Biochemist: The target is bacterial thioredoxin: MNQVKPLEITDDEFSSLVLGAQGIAVVDFWAPWCGPCLTMAPVLEAFALENAGRVRVFKLDVDQNPKTAEKYDIQSIPTLVFFKDGVLAEIHVGTLSAESLRQRLAALTED

The starting minibinder is: RLEAIFEALGPGDRAAFRRLVEFLAELLSSDEEEVSLSVRVRKGGRVVPFSLDVSRDDPDAERKARTLLNQVRRFQ

Predicted structure:
């Protein structure tokens, strides 16, 4: 499944789309009221487009999807959670720059 | 840019957690322009990195640090 932009997902979709899939996934835990989350959105959109076929990028609204947010103990937003082959690889608190996103993708690709 | 790696906090390792708290306090008061912190937490045969990036002008640096500490503590 080649995603060219972040896909908004729900608690019901998380297991199949993130945990049950192979490859590298990034999940952006966010909310519409969160200023830094909104600033991050275009960075993630560009990242998803530039790396289509190498990474799947998801967004999960923590107000609408409390079960997944609780599962990963999300205490602030944005928080970016990285998975490889459905296995938790990193939890990053706060925003990431485009360069930092590329570095993480490169590192996970080389694993 | 300064990169810091905090190794291998195991379950119930209060001394290691206390050192992390002290490190973050020093980091937040430093003049470093950018710091990338990775805290590697060991649980069950797995190591999970928790990370944050902090810049000198980041108005949320203290909140990010507190969030990281809470997540690490709860993960243990």
């Amino acid at each position: 499944m080649n995603q060219v932009k972040p896909l908004e997902i729900t608690d019901d979709e998380f297991s199949s789309l993130v945990l049950g899939a192979q490859g590298i996934a990034v999940v952006d835990f966010w909310a519409p009221w969160c200023g830094p989350c909104l600033t991050m959105a275009p960075v993630l959109e560009a990242f998803a487009l530039e790396n289509a076929g190498r990474v799947r990028v998801f967004k999960l609204d923590v107000d609408q999807n409390p079960k997944t947010a609780e599962k990963y103990d999300i205490q602030s937003i944005p928080t970016l959670v990285f998975f490889k082959d459905g296995v938790l690889a990193e939890i990053h608190v706060g925003t990431l720059s485009a360069e930092s996103l590329r570095q993480r993708l490169a590192a996970l690709t080389e694993d | 840019r300064l990169e810091a790696i905090f190794e291998a906090l195991g379950p119930g390792d209060r001394a290691a957690f206390r050192r992390l708290v002290e490190f973050l306090a020093e980091l937040l008061s430093s003049d470093e322009e950018e710091v990338s912190l990775s805290v590697r937490v060991r649980k069950g045969g797995r190591v999970v990195p928790f990370s944050l990036d902090v810049s000198r002008d980041d108005p949320d640096a203290e909140r990010k640090a507190r969030t990281l500490l809470n997540q690490v503590r709860r993960f243990q």

All structures and mutation effects here come from computational prediction, not measurement. What happens on changing the binder's aspartate 53 to phenylalanine?

Structural biologist: Predicted affinity is about the same, so the starting design stays. Asp53, on the binder's third strand, rests against the target's His92. Phe53 instead makes a backbone hydrogen bond with the target's Val93, an exchange that seems to bring no net benefit.

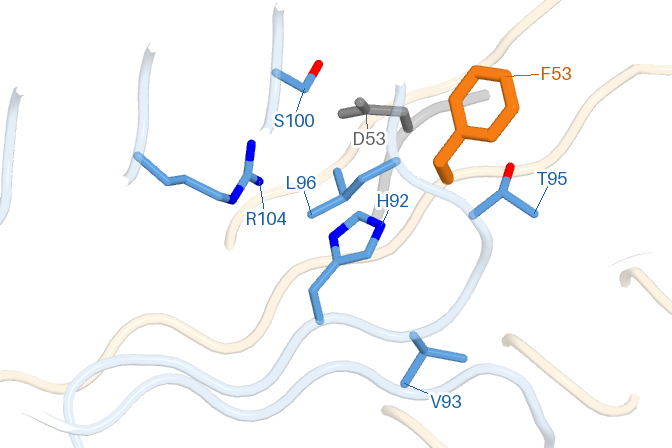
Aspartate 53 to phenylalanine, with the old side chain gray, the new one orange, and target residues including His92 and Val93 blue. In every panel, a dashed line is a polar contact in that particular model; the text goes by what most predictions agree on, which may be fewer bonds.

Biochemist: What about phenylalanine 50 to leucine together with lysine 64 to arginine?

Structural biologist: That mutant ranks worse. Phe50, on the third strand, packs against the target's Ile91, while Lys64, on the second helix, only grazes its Val93 and Gly94. The mutant cannot be placed reliably on the target. Leucine may cover Ile91 less well than the ring does, but either mutation could be responsible.

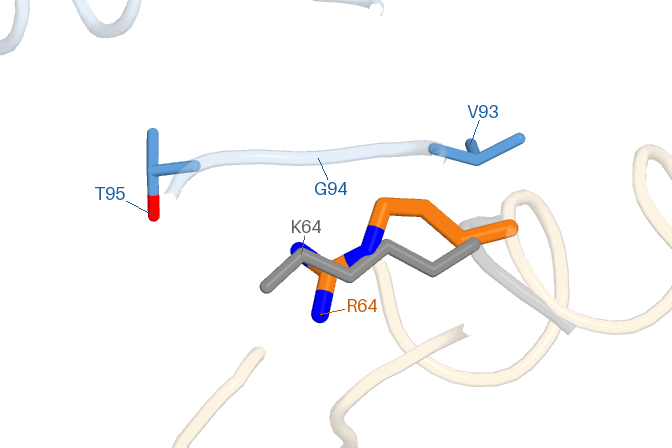
Lysine 64 to arginine, beside the target's Val93, Gly94 and Thr95.

Biochemist: And arginine 74 to tyrosine?

Structural biologist: It is expected to reduce affinity. Arg74, on the second helix, forms a salt bridge with the target's Asp73. Tyrosine has no positive charge to offer that carboxylate, which is a likely explanation, though the mutant's own contacts are uncertain.

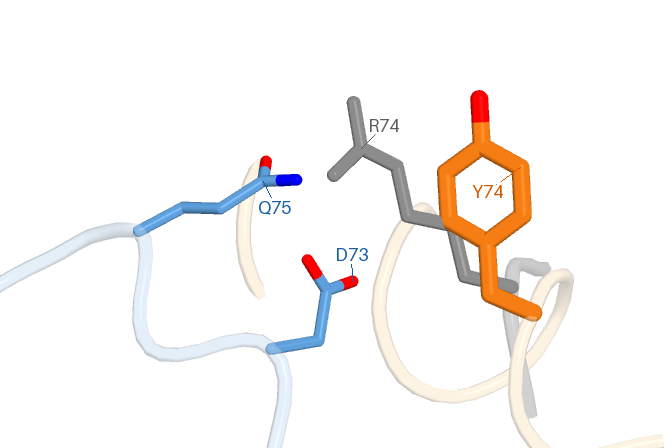
Arginine 74 to tyrosine, near the target's Asp73 and Gln75.

Biochemist: How does arginine 1 to alanine fare?

Structural biologist: The ranking hardly moves, and the mutation is not kept. Position 1 lies in a loop at the start of the binder, where neither residue makes a lasting contact with the target.

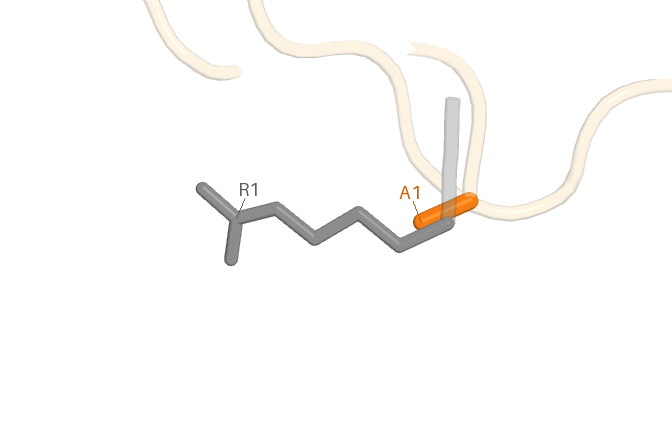
Arginine 1 to alanine, with the old binder overlaid on the new pose and no target residue nearby.

Biochemist: Suppose we change valine 48 to phenylalanine and proline 49 to tyrosine?

Structural biologist: The pair is inferior by the score. On the third strand, Val48 touches the target's Leu88, while Pro49 lies against its Ala89 and Glu90 and shares a backbone hydrogen bond with its Ile91. No dependable arrangement emerges for the mutant. Two aromatic rings may crowd this stretch, but their effects cannot be separated.

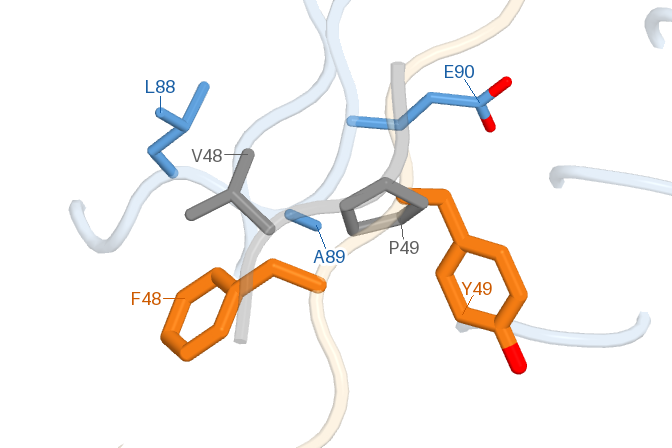
Valine 48 to phenylalanine and proline 49 to tyrosine, by the target's Leu88, Ala89 and Glu90.

Biochemist: What does arginine 1 to glycine do?

Structural biologist: It leaves predicted affinity essentially unchanged, so Arg1 stays. Like arginine and alanine, glycine has no steady partner on the target, suggesting that this side chain matters little to the interface.

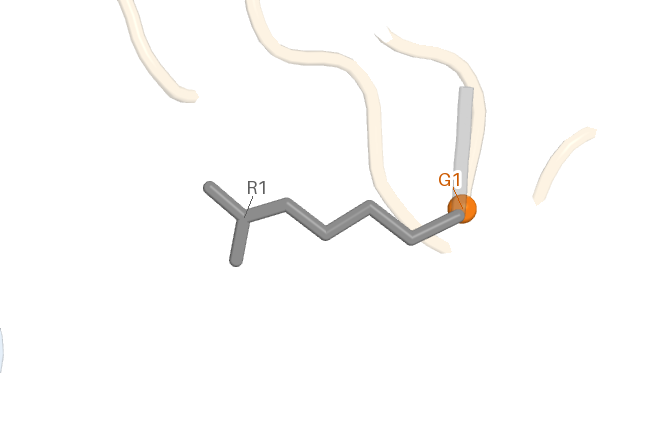
Arginine 1 to glycine, with the old binder overlaid on the new pose and no target residue close enough to draw.

Biochemist: And aspartate 53 to serine?

Structural biologist: This ranks better and becomes the best design so far. Where aspartate simply leaned on the target's His92, serine hydrogen bonds to it and to the backbone of the target's Thr95. It also pairs backbone to backbone with the target's Val93. Phenylalanine made that backbone bond without benefit, so the gain probably comes from the small hydroxyl side chain reaching polar partners.

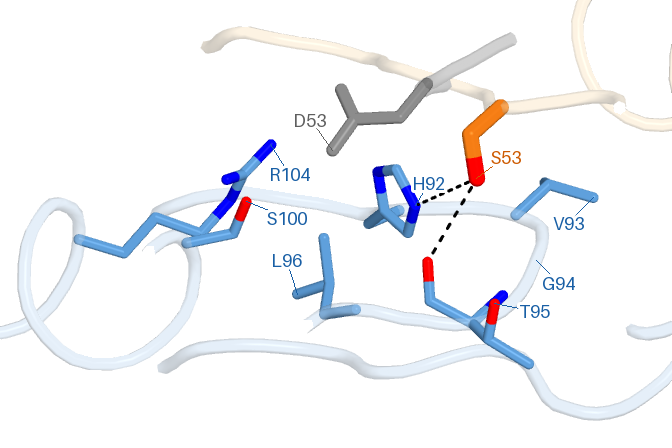
Aspartate 53 to serine, among target residues including His92, Val93 and Thr95.

Biochemist: With Ser53 carried forward, what comes of valine 48 to alanine?

Structural biologist: Predicted affinity is far lower. Val48 packed against the target's Leu88, and with alanine the binder has no clear placement. A lone methyl group is probably too short to maintain that hydrophobic contact.

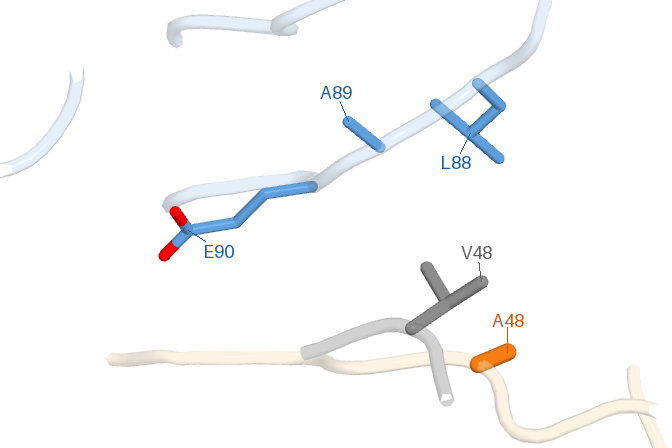
Valine 48 to alanine, near the target's Leu88, Ala89 and Glu90.

Biochemist: What about leucine 52 to isoleucine?

Structural biologist: It ranks far worse than the best design so far. Leu52, on the third strand, sits against the target's Val93, and the mutant's contacts cannot be assigned with confidence. Isoleucine is just as large and similarly hydrophobic but branches closer to the backbone, so shape appears to matter here.

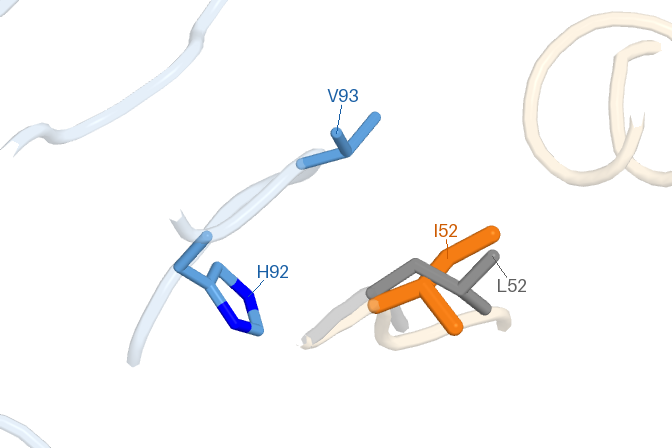
Leucine 52 to isoleucine, beside the target's His92 and Val93.

Biochemist: How about arginine 46 to valine with phenylalanine 75 to isoleucine?

Structural biologist: Together they are expected to reduce affinity sharply. Arg46, on the third strand, hydrogen bonds to the backbone of the target's Leu88, and Phe75, on the second helix, leans on that same leucine. The mutant's position is unresolved. Valine's side chain cannot donate a hydrogen bond and isoleucine lacks the broad ring, so either loss could matter.

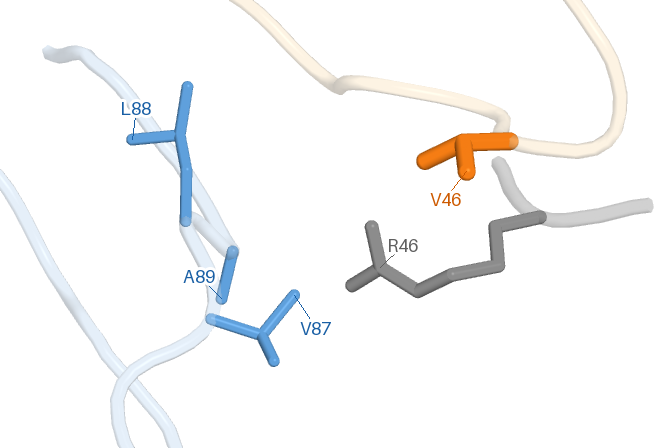
Arginine 46 to valine, by the target's Val87, Leu88 and Ala89.

Biochemist: And leucine 52 to methionine plus phenylalanine 75 to lysine?

Structural biologist: That mutant is far inferior by the score. The original residues meet the target's Val93 and Leu88, respectively, and no trustworthy complex is predicted once they are replaced. Methionine is more flexible, and lysine brings charge to a nonpolar contact. Both are plausible costs, but neither is isolated.

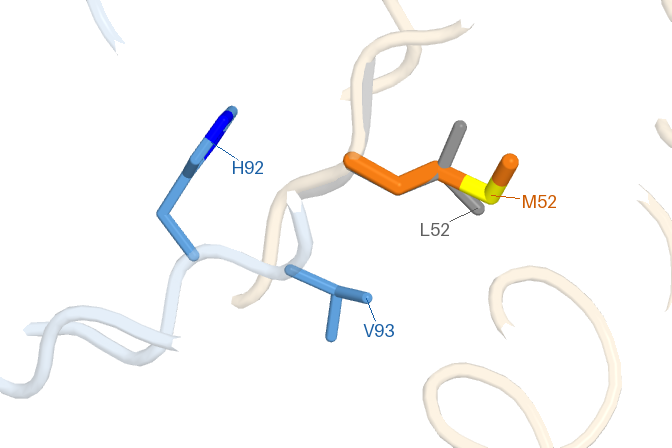
Leucine 52 to methionine, with the mutant overlaid on the earlier pose near the target's His92 and Val93.

Biochemist: What happens with valine 48 to tyrosine?

Structural biologist: Predicted affinity falls steeply. Valine's contact with the target's Leu88 gives way to an uncertain placement. Since alanine also fared badly, as did the pair containing Phe48, this site seems to suit a medium-sized, branched side chain that favors a strand.

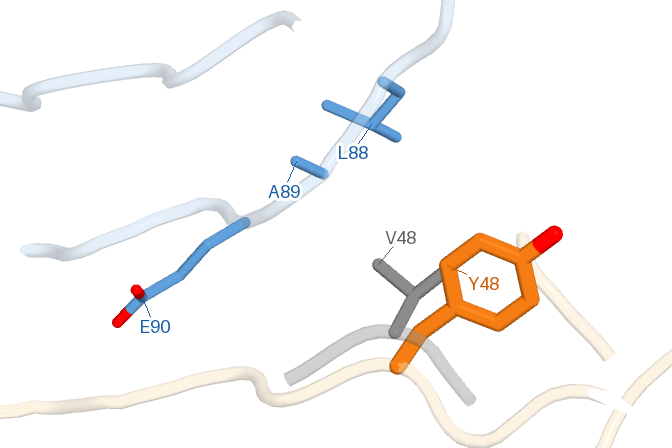
Valine 48 to tyrosine, beside the target's Leu88, Ala89 and Glu90.

Biochemist: What of arginine 46 to phenylalanine and leucine 52 to valine?

Structural biologist: The combination ranks worse. The binder also sits differently: Phe46 lies against the target's Trp33, Val62, Ile74, Gln75 and Ile77, whereas Arg46 bonded to the backbone of its Leu88. Val52 has no stable contact to replace leucine's with the target's Val93. The new ring may favor another, largely hydrophobic patch, though either mutation could drive the shift.

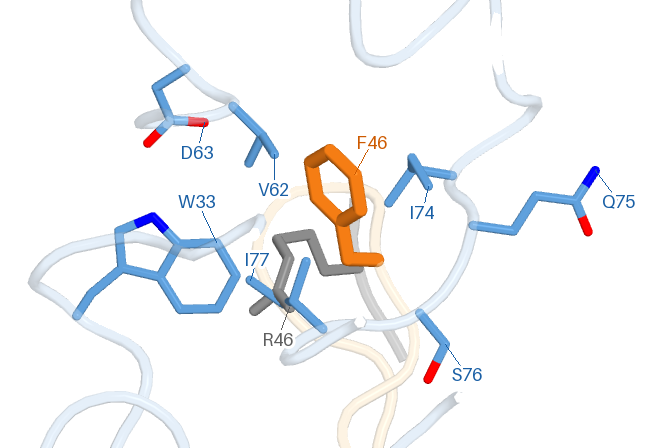
Arginine 46 to phenylalanine, with the old binder overlaid on the new pose near target residues including Trp33, Val62 and Ile74.

Biochemist: And arginine 63 to lysine with phenylalanine 75 to isoleucine?

Structural biologist: Expected affinity is much lower. Arg63, on the second helix, touches the target's Gln75 and Ser76 and hydrogen bonds to the former's backbone, while Phe75 meets the target's Leu88. The mutant gives no reliable contacts to compare. Lysine keeps the charge but has less reach. All three mutants replacing Phe75 rank far worse, which casts suspicion on losing the ring, but each carries a second mutation.

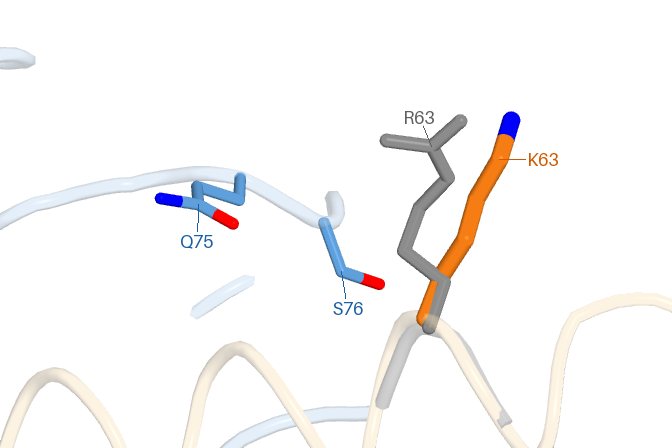
Arginine 63 to lysine, near the target's Gln75 and Ser76.

Biochemist: How does proline 49 to isoleucine fare?

Structural biologist: It is expected to enhance affinity greatly, and joins Ser53 in the best design so far. Ile49 keeps the contact with the target's Glu90 and the backbone bond with its Ile91, and adds a backbone bond with its Ala89. Proline has no amide hydrogen to donate, whereas isoleucine has one and favors strands, so improved strand pairing is the likely reason. The gain comes despite losses elsewhere: the binder's Ser51 no longer bonds to the target's Arg104, and its Arg63 and Phe75 stop packing against the target's Gln75 and Leu88, respectively.

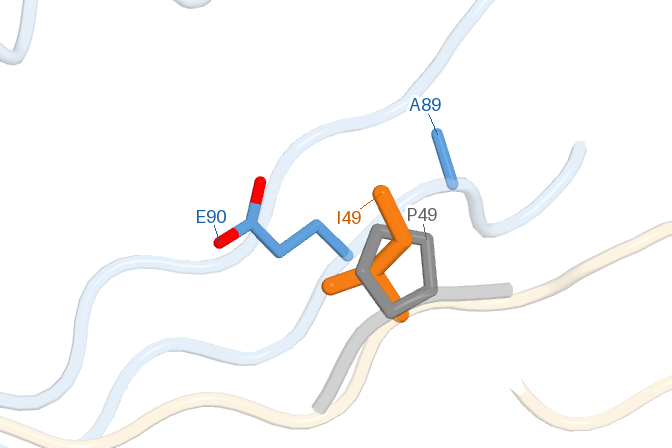
Proline 49 to isoleucine, beside the target's Ala89 and Glu90.

Biochemist: On that background, what does threonine 67 to serine do?

Structural biologist: It ranks about level and is not adopted. Either residue, on the second helix, only brushes the target's Asp73, Gln75, Ser76 and Val93. The binder's Gln71 gains a hydrogen bond to the backbone of that Asp73, with no evident benefit.

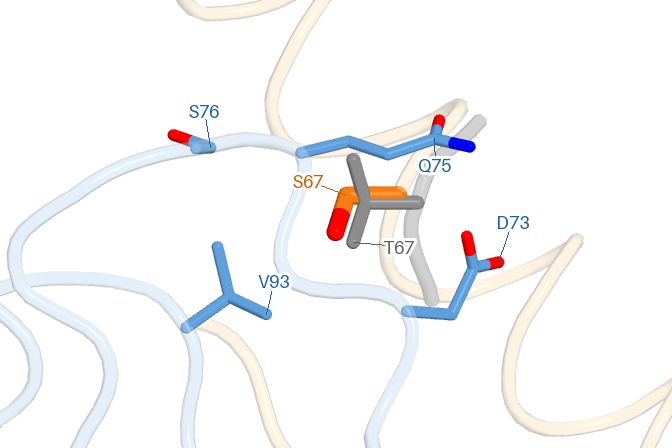
Threonine 67 to serine, near the target's Asp73, Gln75, Ser76 and Val93.

Biochemist: What about isoleucine 49 to leucine and phenylalanine 50 to asparagine?

Structural biologist: By the score, this is far inferior. Ile49 paired with the backbone of the target's Ala89 and Ile91, and Phe50 packed against the latter. How the mutant would sit is unclear. Leucine can still donate a backbone hydrogen bond, so putting polar asparagine at a hydrophobic contact may be the larger cost, although the pair cannot establish that.

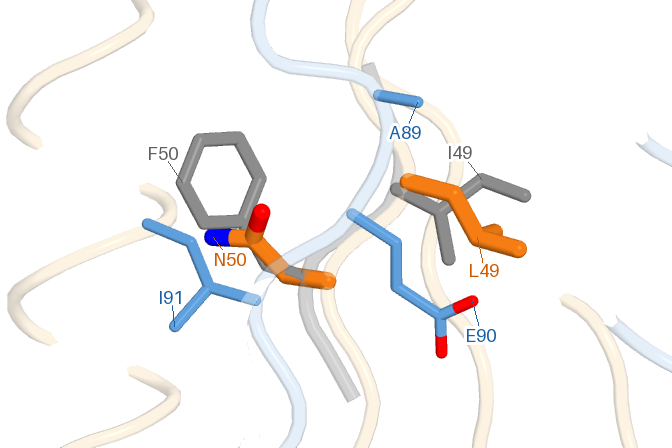
Isoleucine 49 to leucine and phenylalanine 50 to asparagine, by the target's Ala89, Glu90 and Ile91.

Biochemist: And threonine 67 to serine together with glutamine 71 to phenylalanine?

Structural biologist: Predicted affinity is higher, and both mutations are kept. On the second helix, Gln71 touched the target's Ile91, whereas Phe71 spans its Ile91 and Val93. Ser67 now settles against that valine too, and the binder's Asn70 gains a hydrogen bond to the target's Asp73. Since Ser67 alone made little difference, the ring covering two hydrophobic side chains probably drives the gain, though it may need the smaller serine beside it.

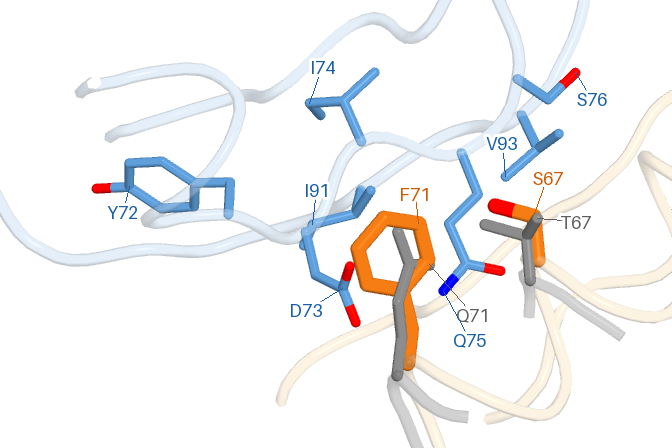
Threonine 67 to serine and glutamine 71 to phenylalanine, among target residues including Asp73, Ile91 and Val93.

Biochemist: Which design comes out best overall?

Structural biologist: The one carrying Ile49, Ser53, Ser67 and Phe71, which ranks far better than the start and has a confidently predicted interface: RLEAIFEALGPGDRAAFRRLVEFLAELLSSDEEEVSLSVRVRKGGRVVIFSLSVSRDDPDAERKARSLLNFVRRFQ

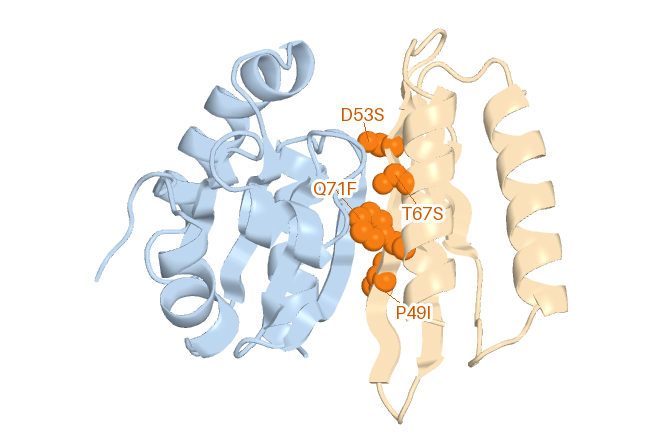
The whole final complex, with the target pale blue, the binder pale orange, and side chains that differ from the start as orange spheres.

Biochemist: So what does this target want from a binder?

Structural biologist: The predictions favor a strand that pairs with the target's backbone at Ala89, Ile91 and Val93. On the binder, that means isoleucine over proline at 49, and small hydrogen-bonding residues further along: Ser51 for the target's Glu90, His92 and Arg104, and Ser53 for its His92 and Thr95. The binder's hydrophobic Val48, Phe50 and Leu52 meet the target's Leu88, Ile91 and Val93, respectively, while Arg46 bonds to the backbone of that Leu88.

From the binder's helix, they favor an aromatic ring at 71, alongside Ser67, over the same hydrophobic surface, with Asn70 and positively charged Arg74 facing the target's Asp73.

They disfavor shrinking position 48 or making it aromatic, moving the branch at 52, and replacing the charge at 74 with tyrosine. Replacing the binder's Arg46, Phe50 or Phe75 also looks risky, though that evidence comes only from paired mutations.